Substitutions in an antibody Fv modelled against a LysR family regulator

An arginine flanked by glutamates projects from one helix of the target, a helix-turn-helix regulatory protein of the LysR family from Bacillales. Opposite charges thus lie about a turn apart, on a largely helical surface that also carries nonpolar side chains and further basic residues.

The target sequence is: MELRHLKTFRTVAKRGGFTRAGEELGYAQSTITSHIHALEEELGSPLFDRLGKRTVLTEAGQRLLPYAEEMDRLSREAAETVVTEETPSGPLRIGAPESLLVYRLPTILYEYR

The starting Fv is: VH: EVQLVESGGGLIQPGGSLRLSCAASGLTLSDYDMSWVRQAPGKGLEWVSVIRVLGRTFYADSVKGRFTISRDNSKNTLYLQMNSLRAEDTAVYYCARPSFPEPSWGQGTLVTVSS VL: DIQMTQSPSSLSASVGDRVTITCQASQDIDSRLNWYQQKPGKAPKLLIYDASYLQTGVPSRFSGSGSGTDFTFTISSLQPEDIATYYCQQDYSAPYTFGQGTRLEIK

Computed backbone of the complex, before any changes:
């Protein structure tokens, strides 16, 4: 299961269509279709259905969506961790953690302690 | 059809404890992020807590350390354990899957914290 | 914590008017913003998710726009049944905070 396929899945679900998802992600519709088919084949269940002209989540799609959102949140957190003072290519210690500490978000750092 | 039914509200003295329950039918709670949202009489909505699908829990600052969200998958029931209650915790408490794709909210249960 | 500030706190408008409510986040929340309608004695109802997408079953006179920190909710032609309090909420990062609400009345 690939993170890029899950991102495509989330985008199709929220935009209600493969064409709209392709416009947002900058992918051809055939790429969007390929990502969704790969997920559906791996999971053994359709993730989307038709409701009139809209593309909607199946029950399986509805169950997958919270996991896809959680994986996206974890990916974001992991990327933020990499922007620390131990970044090997440069001194970007001033990244997200220090920006959060200075004025506006001391509570977040305190809560994670 | 999805139904969320809260219970366990009532009158309690400051410093007391209550456990709210939310019985679900028509969905399996462990498949979704589930939230508690409260509303003091005449006031706006306040997000209280979430338990996310992988089991991580989060709390509003106003309740952190005093409230605990949990679920019992065998009973398909969400809980909010409320300890060290204060007058400002007086509110209607909603159990919710609040957002896209299929939002669902309970009817709410009233908690009154008064001497 | 991300603070959500709604404006105005209340407003009064006539049937058929265009109504605009704004919501400002204390930090960039991408497009992770929801709009809810709440009528007295009722649970909130989701109208708009992800800043701009209309929830199933919600009339097309409701719309939302914005990204980053500044968001707008619009009713294109106010109807009598739109009397309610409206809330924005971010779901970018827990705590998933609400705005303070905007009470909408019909003149």
């Amino acid at each position: 299961m690939e993170l890029r396929h899950l991102k495509t899945f989330r985008t199709v679900a929220k935009r209600g269509g493969f064409t709209r998802a392709g416009e947002e992600l900058g992918y051809a519709q055939s790429t969007i279709t390929s990502h969704i088919h790969a997920l559906e084949e791996e999971l053994g269940s359709p993730l989307f259905d038709r409701l009139g002209k809209r593309t909607v989540l199946t029950e399986a799609g509805q169950r997958l969506l919270p996991y896809a959102e959680e994986m996206d949140r974890l990916s974001r957190e992991a990327a933020e961790t990499v922007v620390t003072e131990e970044t090997p290519s440069g001194p970007l210690r001033i990244g997200a953690p220090e920006s959060l500490l200075v004025y506006r978000l001391p509570t977040i750092l305190y809560e994670y302690r | 059809e999805v139904q969320l039914v809260e219970s366990g509200g009532g009158l309690i003295q400051p410093g007391g404890s209550l456990r709210l329950s939310c019985a679900a039918s028509g969905l399996t709670l462990s498949d979704y992020d589930m939230s508690w949202v409260r509303q003091a009489p005449g006031k706006g909505l306040e997000w209280v807590s979430v338990i996310r699908v992988l089991g991580r829990t989060f709390y509003a600052d106003s309740v952190k350390g005093r409230f605990t969200i949990s679920r019992d998958n065998s009973k398909n029931t969400l809980y909010l354990q409320m300890n060290s209650l204060r007058a400002e915790d007086t509110a209607v408490y909603y159990c919710a899957r609040p957002s896209f794709p299929e939002p669902s909210w309970g009817q709410g249960t009233l908690v009154t914290v008064s001497s | 914590d991300i603070q959500m500030t709604q404006s105005p706190s209340s407003l009064s408008a006539s049937v058929g008017d265009r109504v605009t409510i704004t919501c400002q986040a204390s930090q960039d929340i991408d497009s992770r913003l929801n709009w809810y309608q709440q009528k007295p004695g009722k649970a909130p109802k989701l109208l708009i998710y992800d800043a701009s997408y209309l929830q199933t079953g919600v009339p097309s006179r409701f719309s939302g726009s914005g990204s980053g920190t500044d968001f707008t909710f619009t009713i294109s032609s106010l109807q009598p049944e739109d009397i309610a309090t409206y809330y924005c909420q971010q779901d970018y990062s827990a705590p998933y905070t609400f705005g303070q609400g905007t009470r909408l009345e019909i003149k």

All structures and binding effects described here are computed, not measured, and may be mistaken. Binder residues carry the prefix VH or VL and are numbered sequentially along each chain; residues without a prefix belong to the target.

Trial 1. By the model's reckoning, VH D31Y with VH R52Y gives a stronger binder than the starting design. In CDR-H1, VH Tyr31 rests against Arg63 as the aspartate did. In CDR-H2, VH Tyr52 keeps the arginine's packing against Glu70 and Arg73, giving up a salt bridge to the former but removing a positive charge beside the latter. Relief of repulsion may outweigh the lost bridge, although neither substitution is isolated. Both are carried forward.

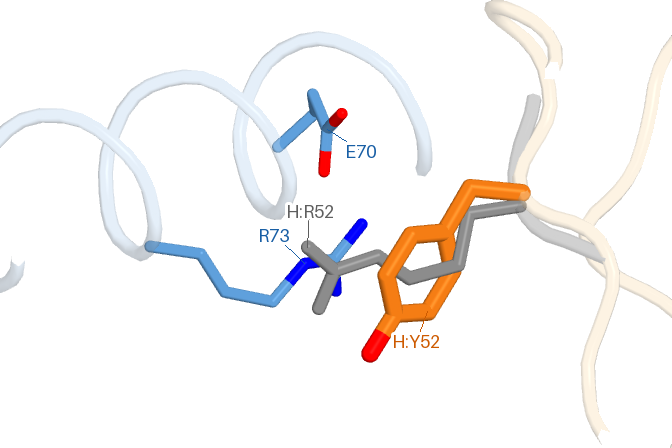
VH R52Y beside Glu70 and Arg73, with the old binder laid onto the new pose, the old side chain gray, the new one orange and target residues blue. Each close-up shows one of several predicted models, with close polar atoms joined by dashes; a bond that most other predictions lack is treated as absent in the text.

Trial 2. In the presence of VH V53I and VL D30M, predicted binding is diminished. VH Val53 lies against Pro66 and Tyr67, whereas the larger isoleucine retains only Pro66, suggesting a poorer fit. VL position 30, in CDR-L1, makes no stable contact with either side chain, but its contribution cannot be excluded.

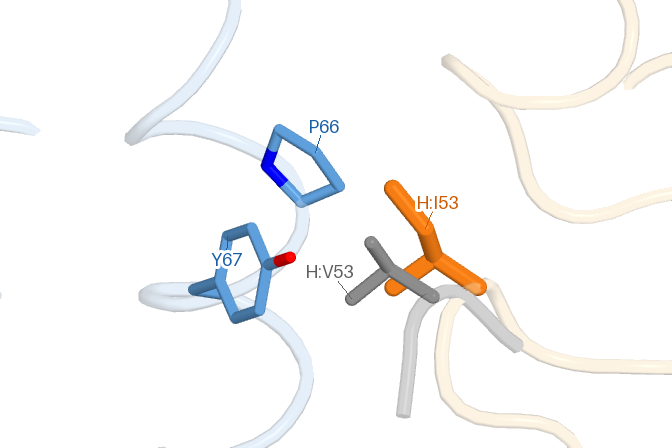
VH V53I beside Pro66 and Tyr67.

Trial 3. VH R56K reads as a probable large loss in computed affinity. The CDR-H2 arginine forms salt bridges with Glu70 and Glu77 and lies against Leu74, despite the nearby Arg73. Lysine only grazes the glutamates and Tyr112. Since charge is conserved, the reach and broad guanidinium group of arginine seem to matter.

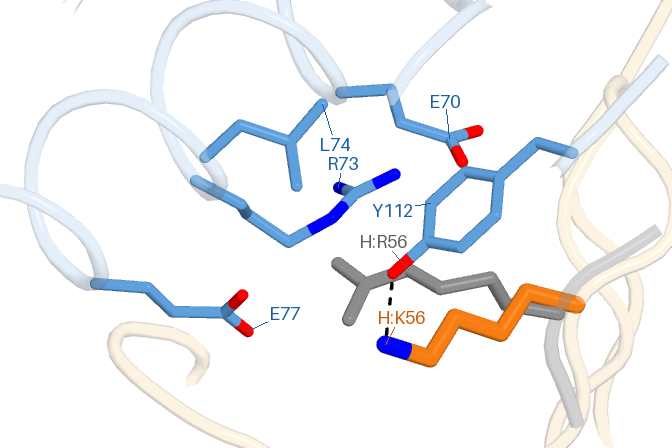
VH R56K with Glu70, Arg73, Leu74, Glu77 and Tyr112.

Trial 4. The variant with VL S52D and VL Y53V is predicted to be a stronger binder than the running best. In CDR-L2, VL Asp52 forms a salt bridge with Arg15 where serine had no lasting contact. VL Val53 still touches Arg15 but lacks the tyrosine's hydrogen bond to Glu24, and VL Asp50 loses its bridge to Lys14. The new charge pair plausibly compensates, though the two effects cannot be separated. Both substitutions are retained.

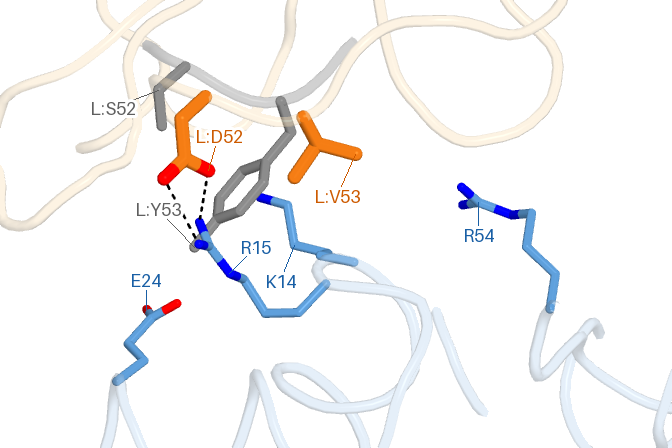
VL S52D and VL Y53V with Lys14, Arg15, Glu24 and Arg54.

Trial 5. For VH Y52L with VH F58L, the computed verdict is an impaired binder. VH Leu52 still meets Arg73, while VH Leu58 loses the phenylalanine's marginal contact with Glu77. VH Leu54 leaves Glu70, although packing is gained at Leu57 and Gln62. An aromatic face may suit Arg73 better than a branched chain, but two rings are removed at once.

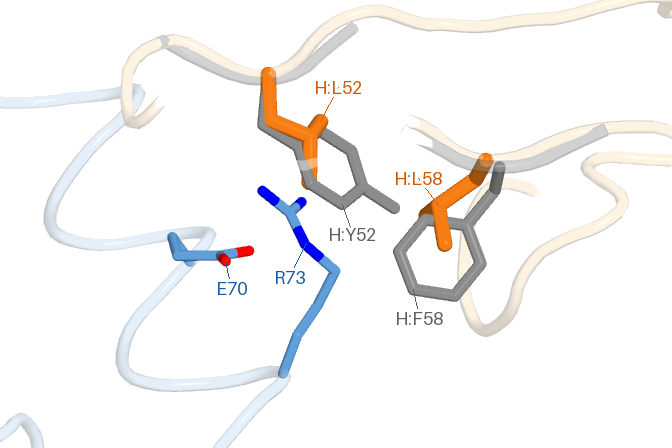
VH Y52L and VH F58L with Glu70 and Arg73.

Trial 6. The mutant carrying VH Y52W and VL D52Q is expected to bind far less avidly than the running best. Tryptophan contacts Glu70 as well as Arg73, and VL Tyr96 gains a hydrogen bond to Arg73, but VH Arg56 loses its bridge to Glu70. Neutral VL Gln52 merely rests against Arg15. Either lost salt bridge could contribute.

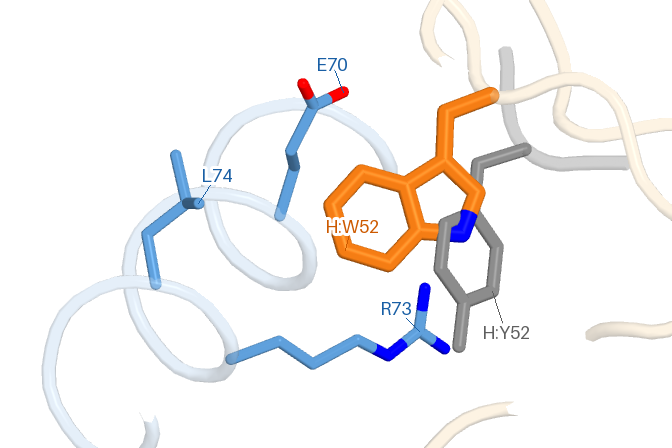
VH Y52W with Glu70, Arg73 and Leu74.

Trial 7. The model reckons VH D33S a much weaker binder than the running best. The CDR-H1 aspartate forms a salt bridge with Arg73, whereas the short, neutral serine finds no steady partner. Glu70 gains packing from VH Tyr52 and backbone hydrogen bonds from VH Val53 and VH Leu54, which apparently cannot replace that charge pair.

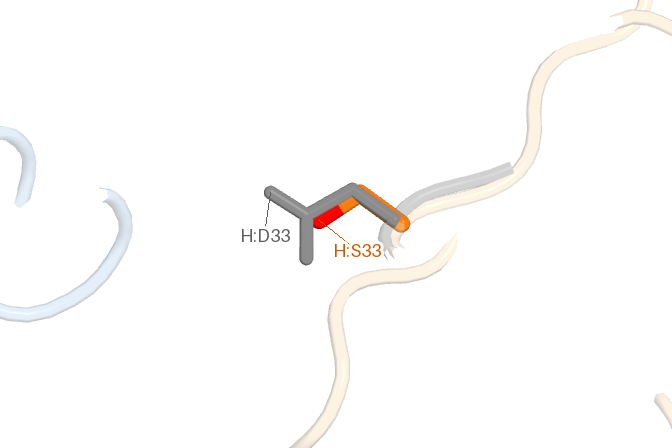
VH D33S, with no target residue near enough to be drawn.

Trial 8. With VH L29I and VL R32Y present, modelled binding appears essentially unaffected. VH position 29 stays out of contact. VL Arg32, in CDR-L1, bridges Glu69 and Asp72 but sits near the like charges of Arg10, Lys14 and Arg76. Tyrosine instead hydrogen-bonds to Arg10 and Asp72 and lies against Arg10 and Arg76, perhaps an even exchange. Neither substitution is kept.

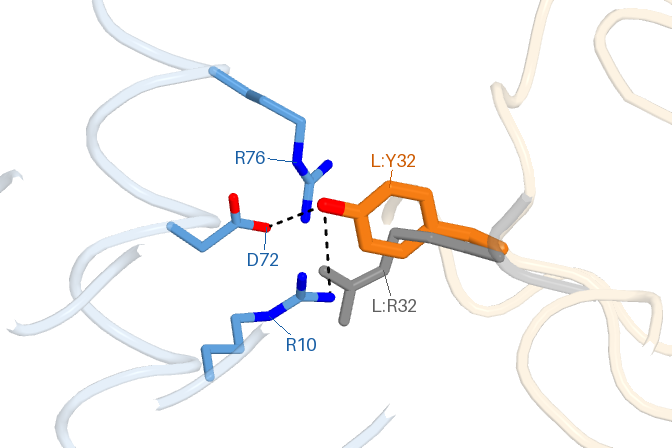
VL R32Y with Arg10, Asp72 and Arg76.

Trial 9. The prediction for VH L54T is a probable gain in affinity. Threonine preserves the leucine's packing against Tyr67 and Glu70 and adds a hydrogen bond to Glu70; a small hydroxyl-bearing side chain likely suits this carboxylate better than a hydrocarbon does. VH Tyr32 also gains contact with Gln62, VH Tyr52 with Glu70 and VH Pro101 with Leu57. This variant becomes the running best.

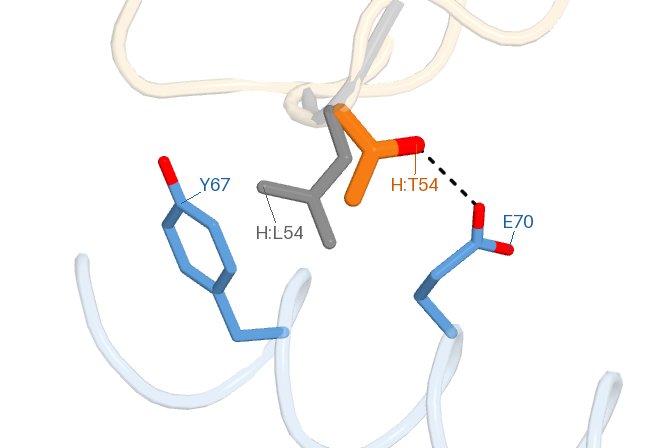
VH L54T beside Tyr67 and Glu70.

Trial 10. The VL R32S variant is about level with the running best in predicted binding. Serine gives up the bridges to Glu69 and Asp72 along with the repulsion from the neighbouring basic residues, and the pose shifts, bringing VH Asp33 near Glu69. As with tyrosine, the result suggests that the arginine's attractions and repulsions roughly cancel. The substitution is not adopted.

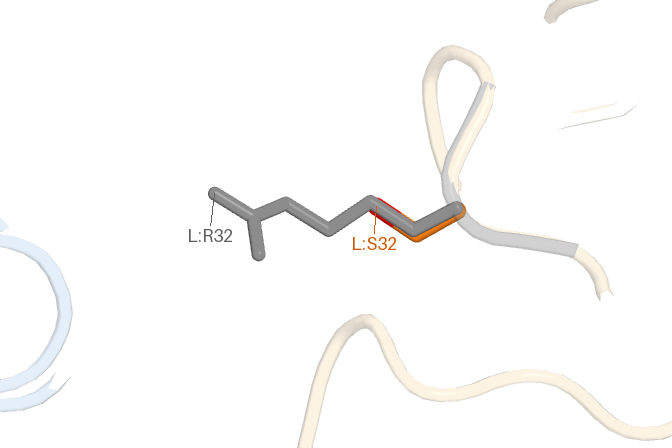
VL R32S, with no target residue close enough to show.

Trial 11. On VH D33L with VL Q27Y, the model's verdict is a severely impaired binder. Leucine cannot form the bridge to Arg73, and VL Tyr27 loses a faint contact with Gly90. The Fv moves, shedding contacts with Leu57 and Gln62. Given trial 7, the missing carboxylate is the likelier cause.

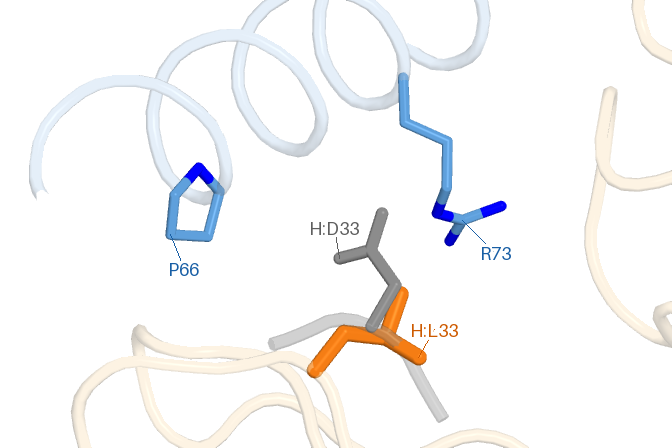
VH D33L with Pro66 and Arg73.

Trial 12. The mutant combining VH T54F and VH R97S should, by computation, bind far less avidly than the running best. Phenylalanine still meets Tyr67 and Glu70 but has no hydroxyl to donate a hydrogen bond. In CDR-H3, serine loses the arginine's slight contact with Gln62. VH Tyr32 and VH Glu102 also release Gln62, and VH Tyr52 leaves Glu70, so either substitution may be responsible.

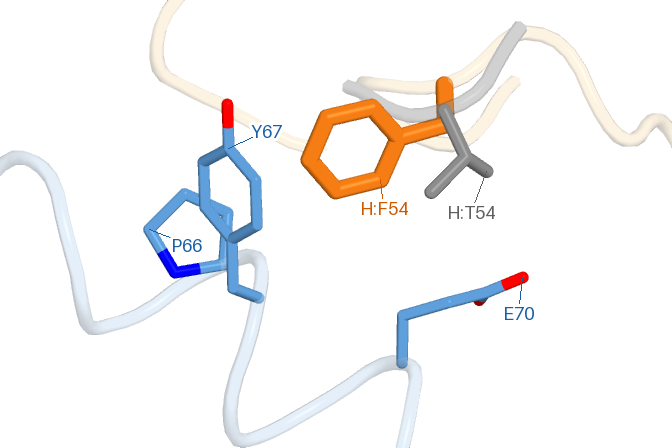
VH T54F with Pro66, Tyr67 and Glu70.

Trial 13. By the model's estimate, VH D33E is a weaker binder than the running best. Glutamate preserves the bridge to Arg73, yet VH Tyr32 and VH Glu102 lose Gln62 and VH Pro101 loses Leu57. The extra methylene probably maintains the charge pair at the expense of the surrounding fit.

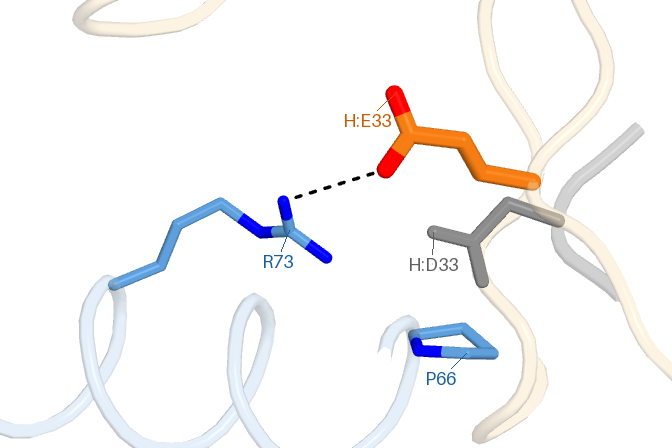
VH D33E with Pro66 and Arg73.

Trial 14. In the presence of VH Y32N and VL Y49K, predicted binding is little changed. VH Asn32 loses the tyrosine's contact with Gln62, and the framework substitution VL Y49K removes both packing against Lys14 and a hydrogen bond to its backbone. The pose shifts, and CDR-H3 loses packing at Ala13, Lys14 and Leu57. The contacts do not explain this tolerance, and the running best stands.

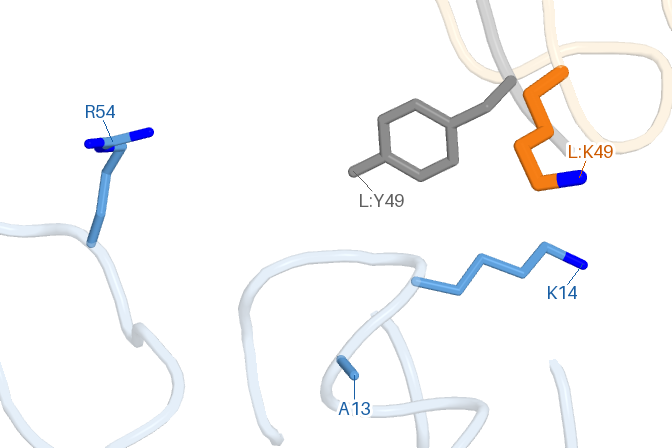
VL Y49K with Ala13, Lys14 and Arg54.

Trial 15. VH Y52K reads as a likely steep fall in modelled affinity. Lysine exchanges the ring's packing against Glu70 and Arg73 for a salt bridge to Glu70. Meanwhile VH Asp33 loses its bridge to Arg73, and VH Thr54 its hold on Glu70. A positive charge here seems to disrupt more than it supplies, consistent with trial 1.

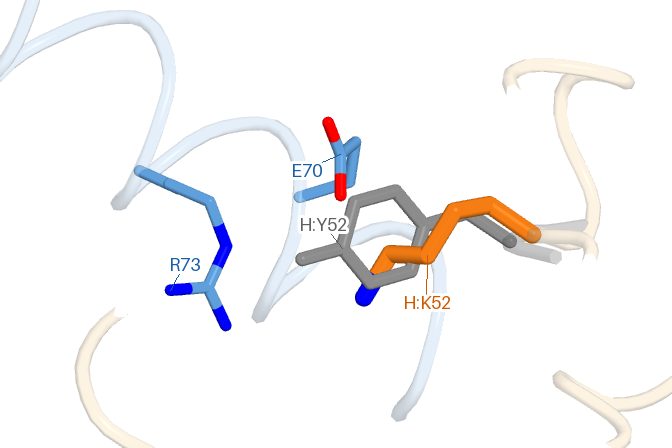
VH Y52K beside Glu70 and Arg73.

Trial 16. The variant with VH Y32D and VH T54G is predicted to be a far weaker binder than the running best. It removes the ring that touches Gln62 and the threonine that engages Tyr67 and Glu70. No reliable pose emerges, so the new contacts are unknown and the loss cannot be apportioned.

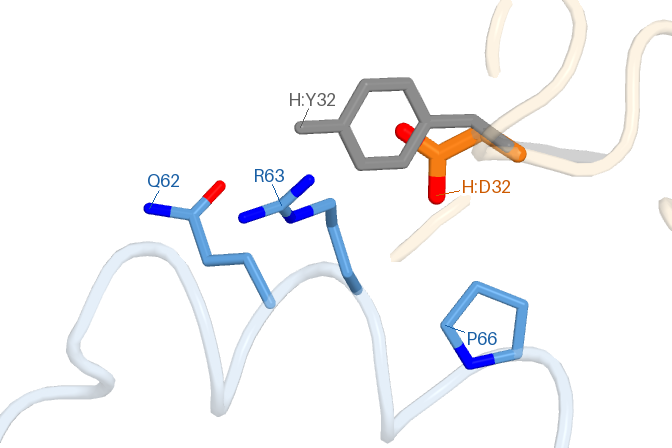
VH Y32D laid onto the earlier design's pose, with Gln62, Arg63 and Pro66.

Trial 17. For VH Y31D with VL D50E, the computed verdict is a roughly equivalent binder. The restored VH Asp31 touches Arg63 as tyrosine does. VL Asp50 bridges Arg15 but lies near Glu24, whereas the longer glutamate bridges Arg10, Lys14 and Arg15. VL Asp52 gains a bridge to Arg20, and VL Tyr49 loses its hydrogen bond to Lys14. The added charge pairs may be worth little or be offset by the other changes; neither substitution is retained.

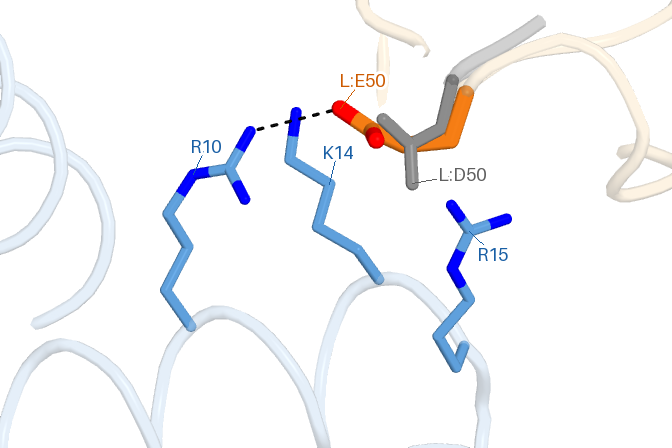
VL D50E with Arg10, Lys14 and Arg15.

Trial 18. The VH Y32A mutant is expected to bind much as the running best does. Alanine no longer reaches Gln62, and VH Glu102 loses its hydrogen bond to the same residue. These contacts therefore seem dispensable, and their loss alone is unlikely to explain trials 11 to 13. The substitution is not carried forward.

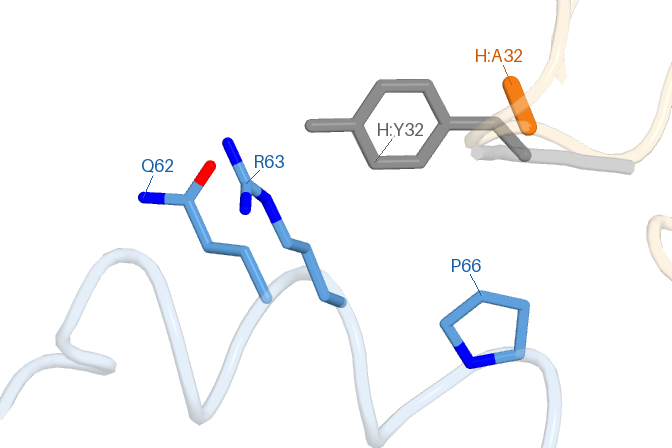
VH Y32A with Gln62, Arg63 and Pro66.

The best design overall is that of trial 9, which carries VH D31Y, VH R52Y, VH L54T, VL S52D and VL Y53V. Its interface is confidently modelled, and its predicted binding is far better than that of the starting Fv.

Its sequence is: VH: EVQLVESGGGLIQPGGSLRLSCAASGLTLSYYDMSWVRQAPGKGLEWVSVIYVTGRTFYADSVKGRFTISRDNSKNTLYLQMNSLRAEDTAVYYCARPSFPEPSWGQGTLVTVSS VL: DIQMTQSPSSLSASVGDRVTITCQASQDIDSRLNWYQQKPGKAPKLLIYDADVLQTGVPSRFSGSGSGTDFTFTISSLQPEDIATYYCQQDYSAPYTFGQGTRLEIK

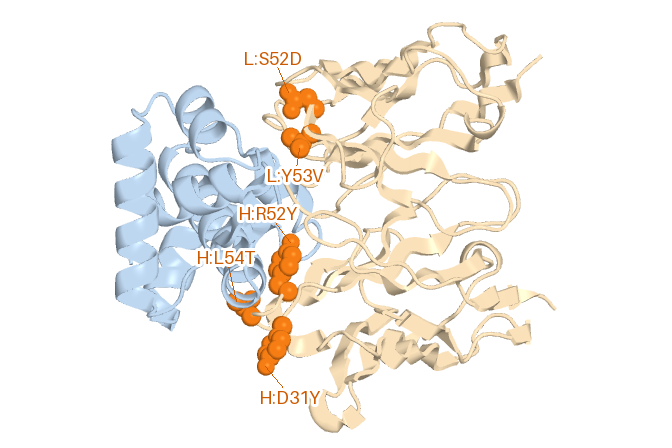
The final complex, with the target pale blue, the binder pale orange and side chains that differ from the start as orange spheres.

The predictions favor a binder organised around Glu70, Arg73 and Glu77. Arg73 is best served by aspartate at VH 33, with tyrosine packing alongside at VH 52. Glu70 prefers the small hydrogen-bond donor threonine at VH 54, and arginine at VH 56 spans both glutamates. On the evidence of paired substitutions, valine is also favored at VH 53, against Pro66 and Tyr67, as are aspartate at VL 52 and valine at VL 53, against Arg15. VH Phe100 and VH Pro101 cover Leu57 and Leu65, although neither is varied.

The predictions disfavor neutralising or lengthening VH Asp33 and placing lysine at VH 52 or VH 56. Less certainly, they disfavor leucine or tryptophan at VH 52 and phenylalanine or glycine at VH 54. VH 32 and VL 32 tolerate small neutral residues, and an added salt bridge need not raise predicted affinity, particularly where it displaces an existing one.